The target is uS10, a protein of the small ribosomal subunit from Borrelia duttonii. The site centres on its C-terminal strand and the preceding loop, with a helix on one side and neighbouring strands on the other.

Target sequence: MITKDKIRVRLFSFDVKILDQSAESIVRAVQKSKAQIKGPIPLPTKIKKYTVLRSPHVNKKSREQFEMRTHKRLIDILEPTSALMDSLMKLELPAGVEVDIKQ

Starting antibody Fv: VH: EVQLVESGGGLVKPGGSLRLSCAASGFTLRFKAMHWVRQTPEKRLEWVATILPGGGKTYFPDSVKGRFTISRDNAKNSLYLQMNSLRAEDTAVYYCARMRRWFAGGGPTGFDVWGQGTTVTVSS VL: DIVMTQTPLSLSVTPGQPASISCKSSQRVVLSNGLNLLNWYLQKPGQSPQLLIYYALVRASGVPDRFSGSGSGTDFTLKISRVEAEDVGVYYCMQGFQYPVTFGGGTKVEIK

Folding the sequences together gives this model.
């Protein structure tokens, strides 16, 4: 049974290459089912900064800053079948990609 | 408000069986990896079961493999743990837990929501 | 199985002072892309565990910035820059790198 629902897939990774590969895999799976898709849409990158003290005698010259960048992609799937939803949850994605699905 | 509520704990004799339930609210359980984690009387945390989204693969430690089964009912938004052939060492508080986001290529990335737990006591 | 070893087993800390907890894994828990599948949890008295840190470094939502994680591979540290009364409880590390998922033995933090 085809529903009128939309599901929203968000993809997250620190690695843009595997993130975009994963988004492409989802798009291909949806196109095989002929469901309509919107995206992939890049969402704002989340940046977290960290300060690490390098020396036991603390001073500003001994400090380092690191950034962790979380890249995001959004895919909306319109009127997905139950079979498509099951197949999406079984897709093999590269390690380091996180998935969040909401209906 | 995201919530998990366990039930079904109790006192059972060795060799007995017990079924735990975990009711989820505030999110769709279908799209989440779900877990059972127990805390022994000595306060050690032990992972006991995982079920991946889509009615998929399940995982168990050797200590419970073959005795415990994990399942979900997406229509009821509920998770279950069937425990058979119970032993004294299964005595613990049992928590259901939700993985923060599903993560391919590894195990749990973090349990971001826990229930309040249900106590299972296995005693003669 | 990956054994997770926490030290110390307990800490007694004056309010406002720093605390540091070590977690060592018997095997590397880092993916080829550099991500460490290591979590830190706090269980306050009478409560369920709550997630503090994931990927060894990243604070979970709502966790104060006085909590920080560090380390890579097999050696990990949780630091509390200034311990507050609400930080009392048992801290656990956990690896999610491979099944079976395993926890450290816990570190009890008390205010003195």

None of these binders has been made or tested, so both structures and binding effects are predictions. Numbering is sequential along each chain. Binder residues are marked heavy or light, and all others are the target's.

## Mutant 1

Heavy arginine 101 goes to methionine and light leucine 35 to phenylalanine. The arginine lies against Phe12 and salt-bridges Glu98, while the leucine touches Phe14. What follows is impaired predicted binding. The pose shifts, with methionine against Val97 and Glu98 and phenylalanine against Gly96. The lost charge pair is a plausible cause, though either substitution could contribute.

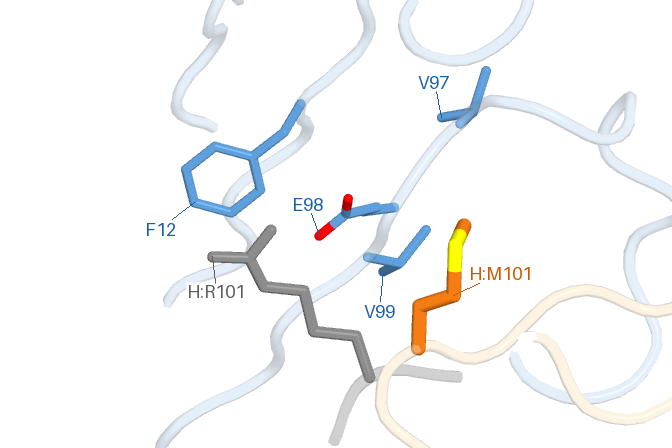
Heavy arginine 101 (gray) to methionine (orange), with target Phe12, Val97 and Glu98 (blue). The close-ups each come from a single predicted structure, whose polar contacts are dashed; only those that persist from model to model count as bonds in the text.

## Mutant 2

Heavy tryptophan 102 goes to isoleucine and light leucine 57 to phenylalanine. The tryptophan touches Val99 and pairs with its backbone; the leucine touches Met68 and makes a backbone hydrogen bond to Tyr50. Carrying both, the binder forms a stronger predicted interaction and becomes the working design. Isoleucine keeps both Val99 contacts, phenylalanine rests on Met68, and heavy Ala104 gains a backbone bond to Gly96. A beta-branched residue may suit this strand-like pairing, but neither substitution is isolated.

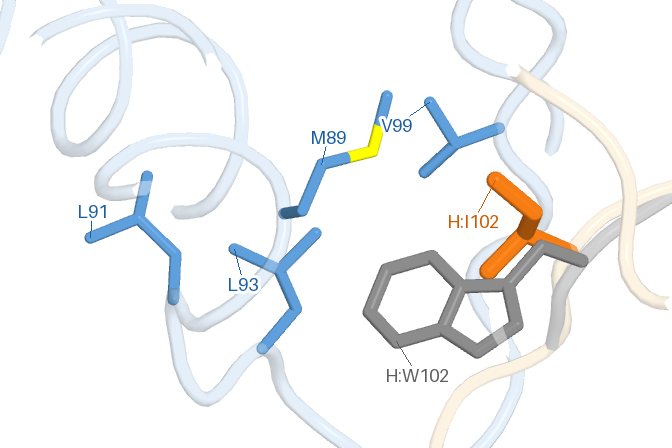
Heavy tryptophan 102 to isoleucine, with target Leu93 and Val99.

## Mutant 3

Heavy arginine 101, the partner of Phe12 and Glu98, goes to tyrosine. Heavy alanine 104, which touches Leu93 and pairs with the Gly96 and Val97 backbone, goes to methionine. Together they yield a far looser predicted binder. No reliable pose emerges, so contacts cannot explain the loss.

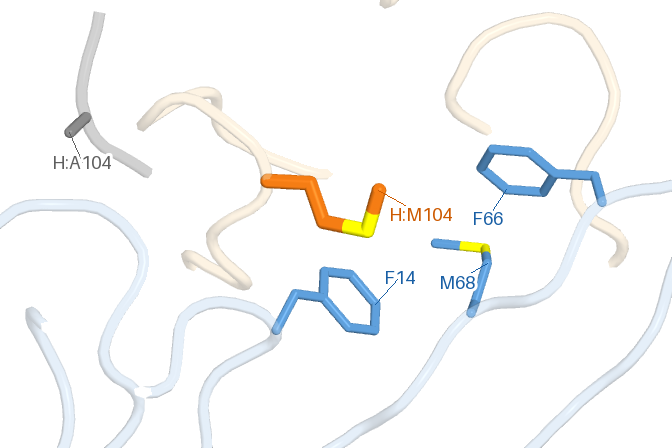
Heavy alanine 104 to methionine, old binder overlaid on the new pose, with target Phe14, Phe66 and Met68.

## Mutant 4

Heavy alanine 104, beside Leu93, goes to serine, and heavy threonine 109, which grazes Glu98, to asparagine. The pair shifts predicted binding favorably and is carried forward. Serine preserves alanine's packing and backbone bonds, while asparagine hydrogen-bonds to Glu98. Small hydrogen-bond donors plausibly suit this patch of backbone and carboxylate, though the credit cannot be divided.

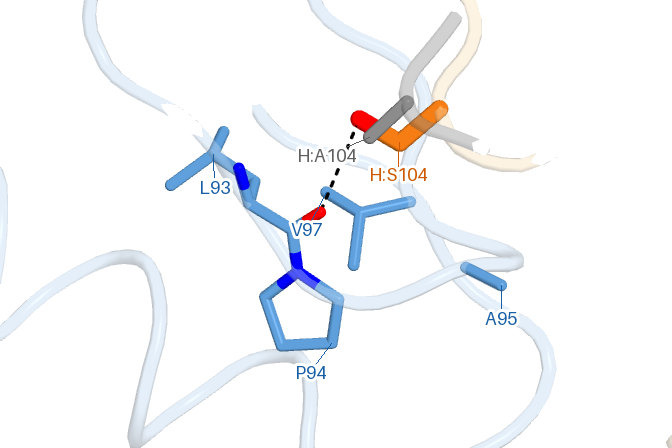
Heavy alanine 104 to serine, with target Leu93, Pro94 and Val97.

## Mutant 5

Heavy phenylalanine 31, which contacts Met85, Met89, Ile101 and Gln103, goes to tryptophan. This variant is predicted to engage the target more strongly, and it is kept. Tryptophan retains the three hydrophobic partners and hydrogen-bonds to Gln103, while heavy Ser104 gains a bond to Gly96. The indole probably fits because it combines a broad nonpolar face with a hydrogen-bond donor.

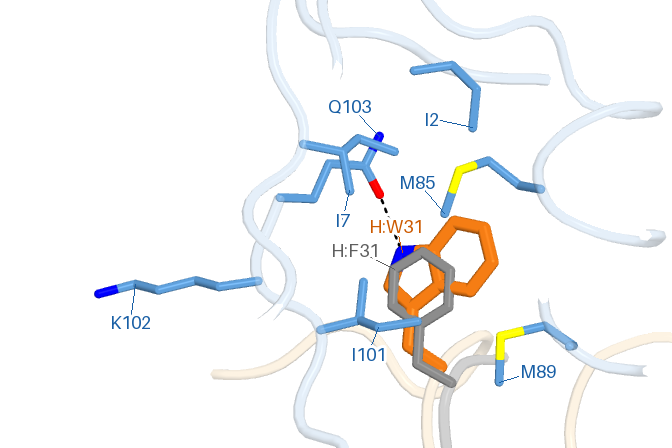
Heavy phenylalanine 31 to tryptophan, with target Met85, Met89, Ile101 and Gln103.

## Mutant 6

Heavy arginine 100 and heavy serine 104 both go to phenylalanine. The arginine salt-bridges Glu98, and the serine bonds to the backbone of Pro94, Gly96 and Val97. The result is a large predicted impairment. Heavy Phe100 finds no stable partner, and heavy Phe104 touches Leu93 and Val99 and keeps the backbone pairing. Added packing apparently cannot replace the polar side-chain contacts.

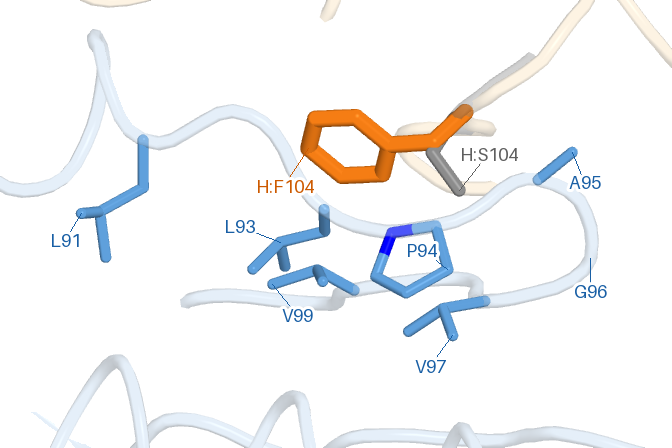
Heavy serine 104 to phenylalanine, with target Leu93, Gly96, Val97 and Val99.

## Mutant 7

Heavy phenylalanine 103, resting on Gly96, goes to serine, and heavy phenylalanine 111, without a lasting target contact, to leucine. The modelled interaction is weaker than the working design's. Serine only brushes Val97 and Glu98, and heavy Ser104 loses its packing on Leu93. Either ring may help hold the heavy CDR3 loop in shape.

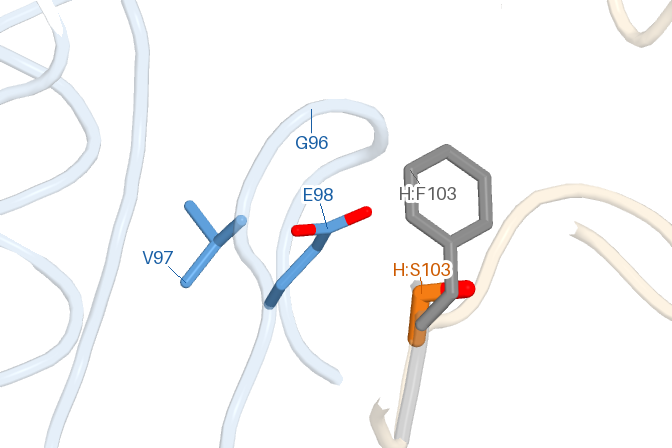
Heavy phenylalanine 103 to serine, with target Gly96, Val97 and Glu98.

## Mutant 8

Heavy threonine 28, just reaching Gln103, goes to glutamine, and heavy tryptophan 31, on Met85, Met89 and Ile101, to lysine. These yield a much looser binder in the prediction. Glutamine stays peripheral, while lysine hydrogen-bonds to Lys102 and Gln103 but leaves both methionines. Uncovering that hydrophobic patch probably outweighs the new bonds.

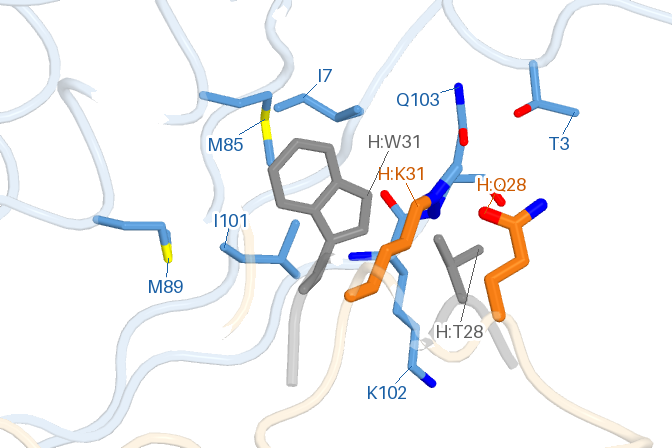
Heavy tryptophan 31 to lysine and heavy threonine 28 to glutamine, with target Thr3, Met85, Met89 and Gln103.

## Mutant 9

Heavy glycine 107, with no consistent target contact, goes to tyrosine, and light valine 58, skimming Lys48 and Tyr50, to isoleucine. Predicted binding probably shifts unfavorably. Tyrosine finds no partner, isoleucine meets Phe14, and heavy Ser104 loses its backbone pairing with Gly96. The loop may prefer glycine's flexibility.

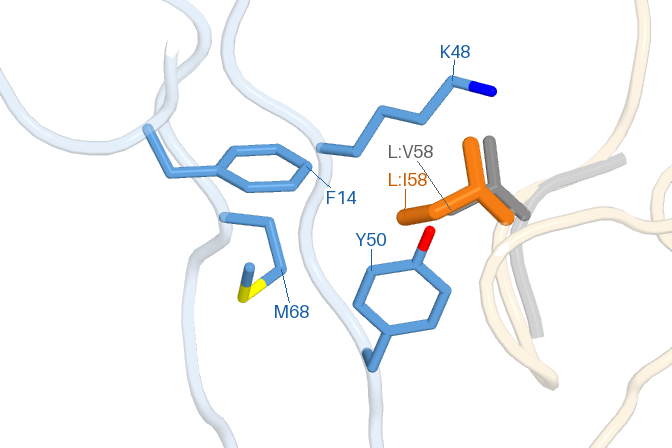
Light valine 58 to isoleucine, with target Phe14, Lys48 and Tyr50.

## Mutant 10

Heavy tryptophan 31, which spans both methionines and bonds to Gln103, goes to tyrosine. The variant is expected to engage the target less strongly. Tyrosine touches Ile7, Met85, Ile101 and Gln103, but lacks the Met89 contact and the hydrogen bond. This suggests that the indole's size and geometry matter beyond aromaticity alone.

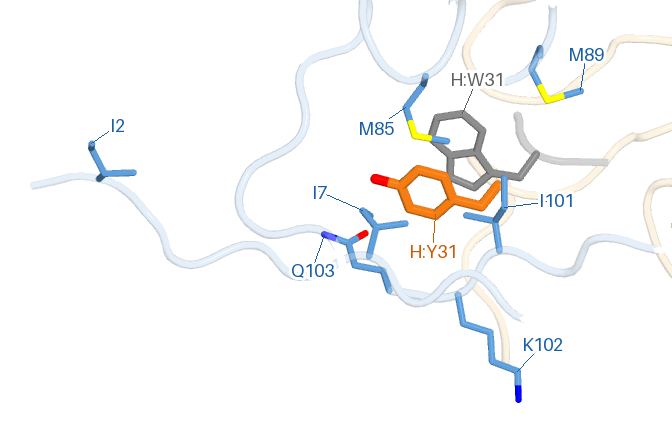
Heavy tryptophan 31 to tyrosine, with target Ile7, Met85, Met89 and Gln103.

## Mutant 11

Heavy arginine 30, now only grazing Ser82, goes to glutamine. There is no net effect on predicted binding, and the working design stands. Glutamine brushes Gln103, consistent with a peripheral position. Heavy Asn109 loses its bond to Glu98, so that bond may be dispensable or offset by new packing elsewhere.

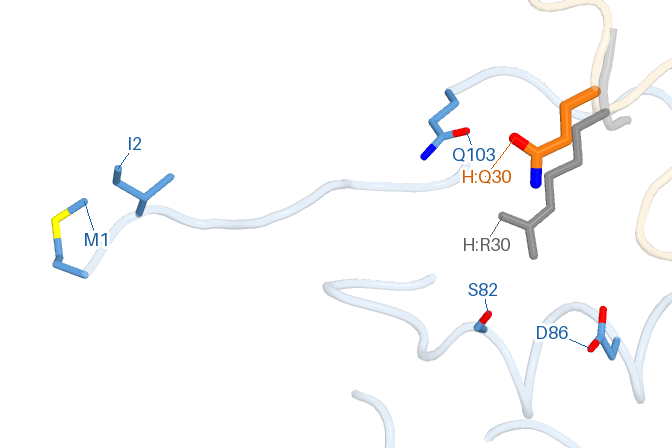
Heavy arginine 30 to glutamine, with target Ser82, Asp86 and Gln103.

## Mutant 12

Heavy arginine 101, against Phe12 and paired with Glu98, goes to isoleucine. With this alone, the binder forms a far weaker predicted interaction. Isoleucine touches only Glu98, and heavy Phe103 and heavy Ser104 lose contacts too. Arginine's reach and charge likely anchor the surrounding loop.

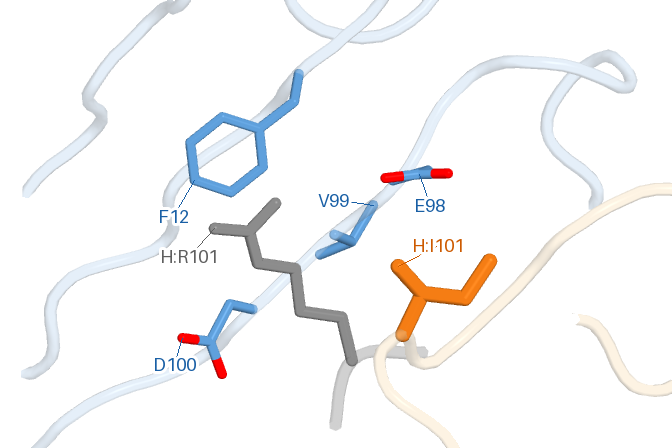
Heavy arginine 101 to isoleucine, with target Phe12 and Glu98.

## Mutant 13

Heavy methionine 99, without a regular target partner, goes to glutamine, and light valine 58, at the edge of Lys48 and Tyr50, to isoleucine. They yield a binder predicted to equal the working design, and neither is kept. Glutamine stays off the target and isoleucine makes only glancing contacts. This hints that the glycine substitution lies behind mutant 9's probable loss.

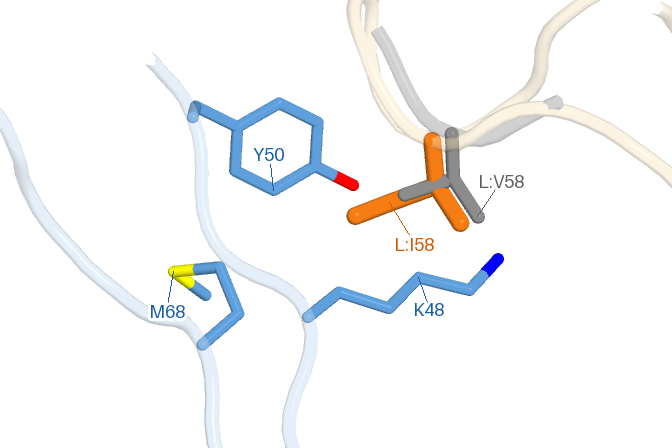
Light valine 58 to isoleucine, with target Lys48, Tyr50 and Met68.

## Mutant 14

Heavy arginine 101, on Phe12 and Glu98, and light phenylalanine 57, on Tyr50 and Met68, both go to isoleucine. Computed binding shifts sharply for the worse. Heavy Ile101 touches Phe12, Glu98 and Val99, and light Ile57 touches Tyr50 and Phe66. With Phe12 still contacted, the missing salt bridge is the likeliest cause, as in mutant 12.

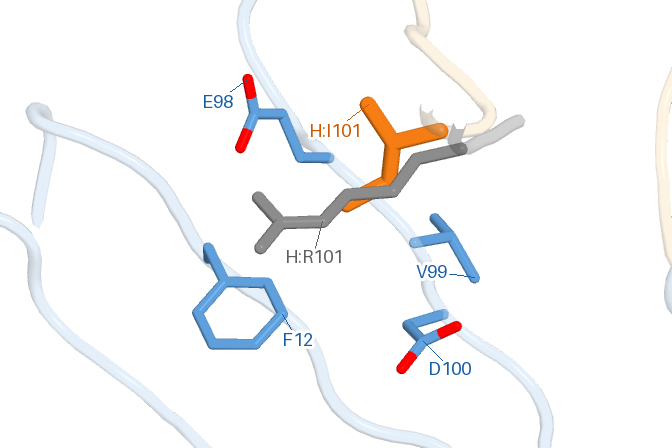
Heavy arginine 101 to isoleucine, with target Phe12, Glu98 and Val99.

## Mutant 15

Heavy serine 104, bonded to the Pro94, Gly96 and Val97 backbone, goes to proline, and heavy asparagine 109, bonded to Glu98, to serine. The variant engages far less strongly in the model. Proline touches Leu93 and Val99 without hydrogen bonding, and serine hardly reaches Glu98. Proline lacks both a hydroxyl and a backbone NH, which probably explains much of the loss.

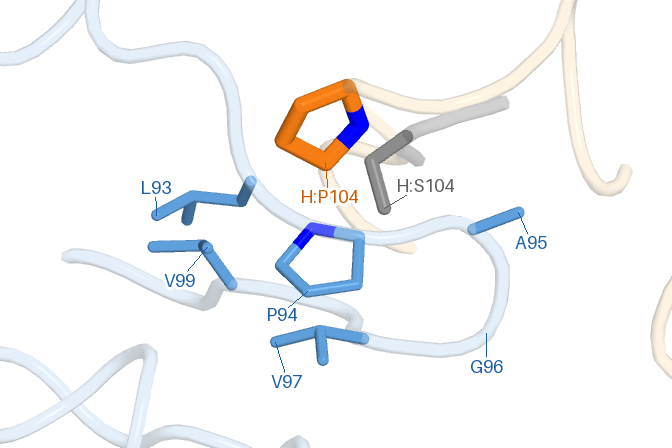
Heavy serine 104 to proline, with target Pro94, Gly96 and Val97.

## Mutant 16

Light phenylalanine 57, against Tyr50 and Met68, goes to isoleucine, and light arginine 59, grazing Lys48, to aspartate. No net change in predicted binding follows, and neither is kept. Isoleucine retains both partners and adds Phe66, while aspartate salt-bridges Lys48. The new charge pair may barely repay the cost of shedding water.

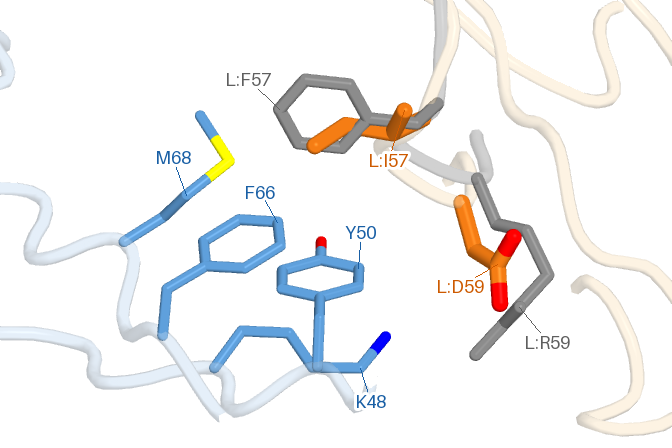
Light phenylalanine 57 to isoleucine and light arginine 59 to aspartate, with target Lys48, Tyr50, Phe66 and Met68.

## Mutant 17

Heavy arginine 100, salt-bridged to Glu98, goes to asparagine. The binder's computed interaction is much weaker than the working design's. Asparagine merely skims Val99 and Asp100, and heavy Ile102, heavy Ser104 and heavy Asn109 each lose a contact. Glu98 appears to need both arginines.

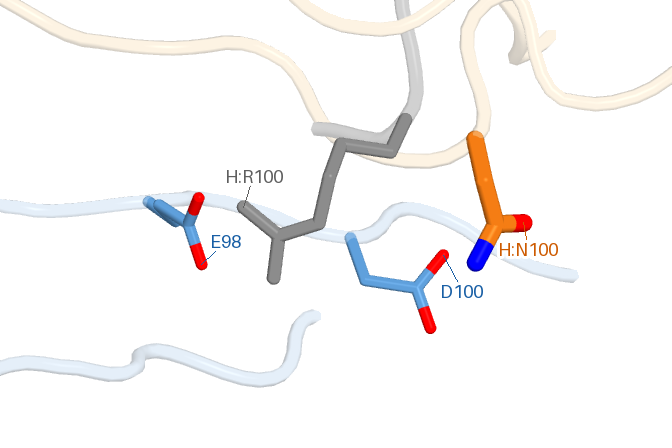
Heavy arginine 100 to asparagine, with target Glu98 and Asp100.

## Mutant 18

Heavy tryptophan 31, on the methionine patch, goes to valine, and heavy isoleucine 102, on Val99, back to tryptophan. This yields a far looser predicted binder. Valine keeps Met89 and Ile101 but misses Met85 and Gln103. Heavy Trp102 adds Leu93, while heavy Ser104 loses two hydrogen bonds. Too little bulk at one position and too much at the other could both contribute.

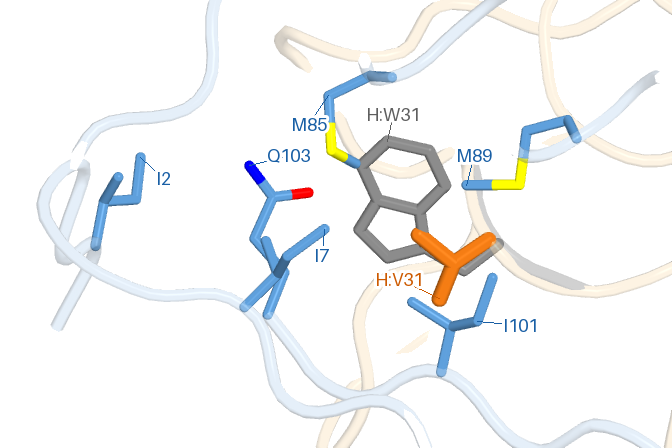
Heavy tryptophan 31 to valine, with target Met85, Met89 and Ile101.

## Mutant 19

Heavy phenylalanine 103, over Gly96, goes to histidine, and light valine 58, near Lys48 and Tyr50, to tyrosine. The pair probably shifts modelled binding unfavorably. Histidine lies against Glu98, tyrosine covers Lys48, Tyr50 and Met68, and heavy Ser104 loses bonds to Pro94 and Gly96. Extra light-chain packing seems not to compensate for a disturbed heavy loop.

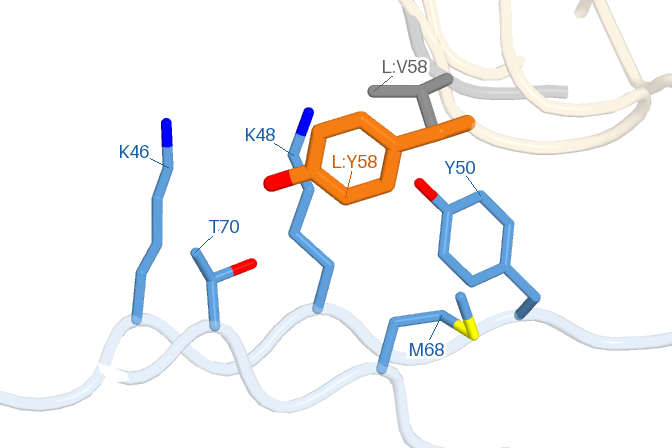
Light valine 58 to tyrosine, with target Lys48, Tyr50 and Met68.

## What this target wants

The best design is mutant 5, predicted to bind far better than the start, with moderate confidence in its interface. It carries heavy Trp31, heavy Ile102, heavy Ser104, heavy Asn109 and light Phe57.

Final sequence: VH: EVQLVESGGGLVKPGGSLRLSCAASGFTLRWKAMHWVRQTPEKRLEWVATILPGGGKTYFPDSVKGRFTISRDNAKNSLYLQMNSLRAEDTAVYYCARMRRIFSGGGPNGFDVWGQGTTVTVSS VL: DIVMTQTPLSLSVTPGQPASISCKSSQRVVLSNGLNLLNWYLQKPGQSPQLLIYYAFVRASGVPDRFSGSGSGTDFTLKISRVEAEDVGVYYCMQGFQYPVTFGGGTKVEIK

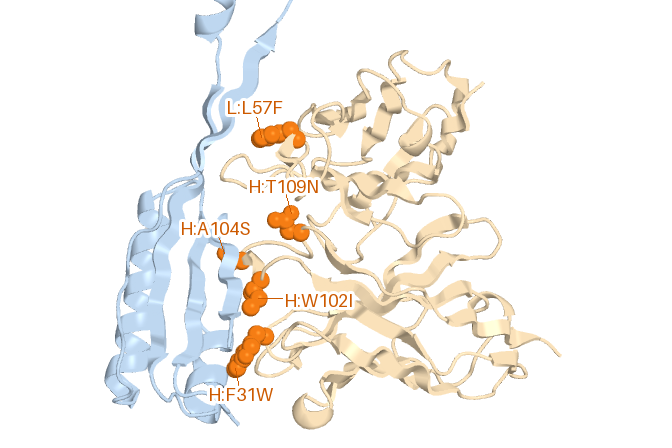
The final complex, with the target pale blue, the binder pale orange and substituted side chains as orange spheres.

The predictions most clearly favor arginines at heavy 100 and 101 to pair with Glu98, and tryptophan at heavy 31 to cover Met85, Met89 and Ile101. On evidence from paired substitutions, they also favor isoleucine at heavy 102 along Val99, phenylalanine at heavy 103 over Gly96, serine at heavy 104 to bond with the target backbone, and asparagine at heavy 109 near Glu98.

Heavy 30 and light 57 to 59 look more tolerant, with either phenylalanine or isoleucine serving at light 57. The predictions argue against neutralizing either central arginine, shrinking or charging heavy 31, and putting proline or a bulky hydrophobic residue at heavy 104.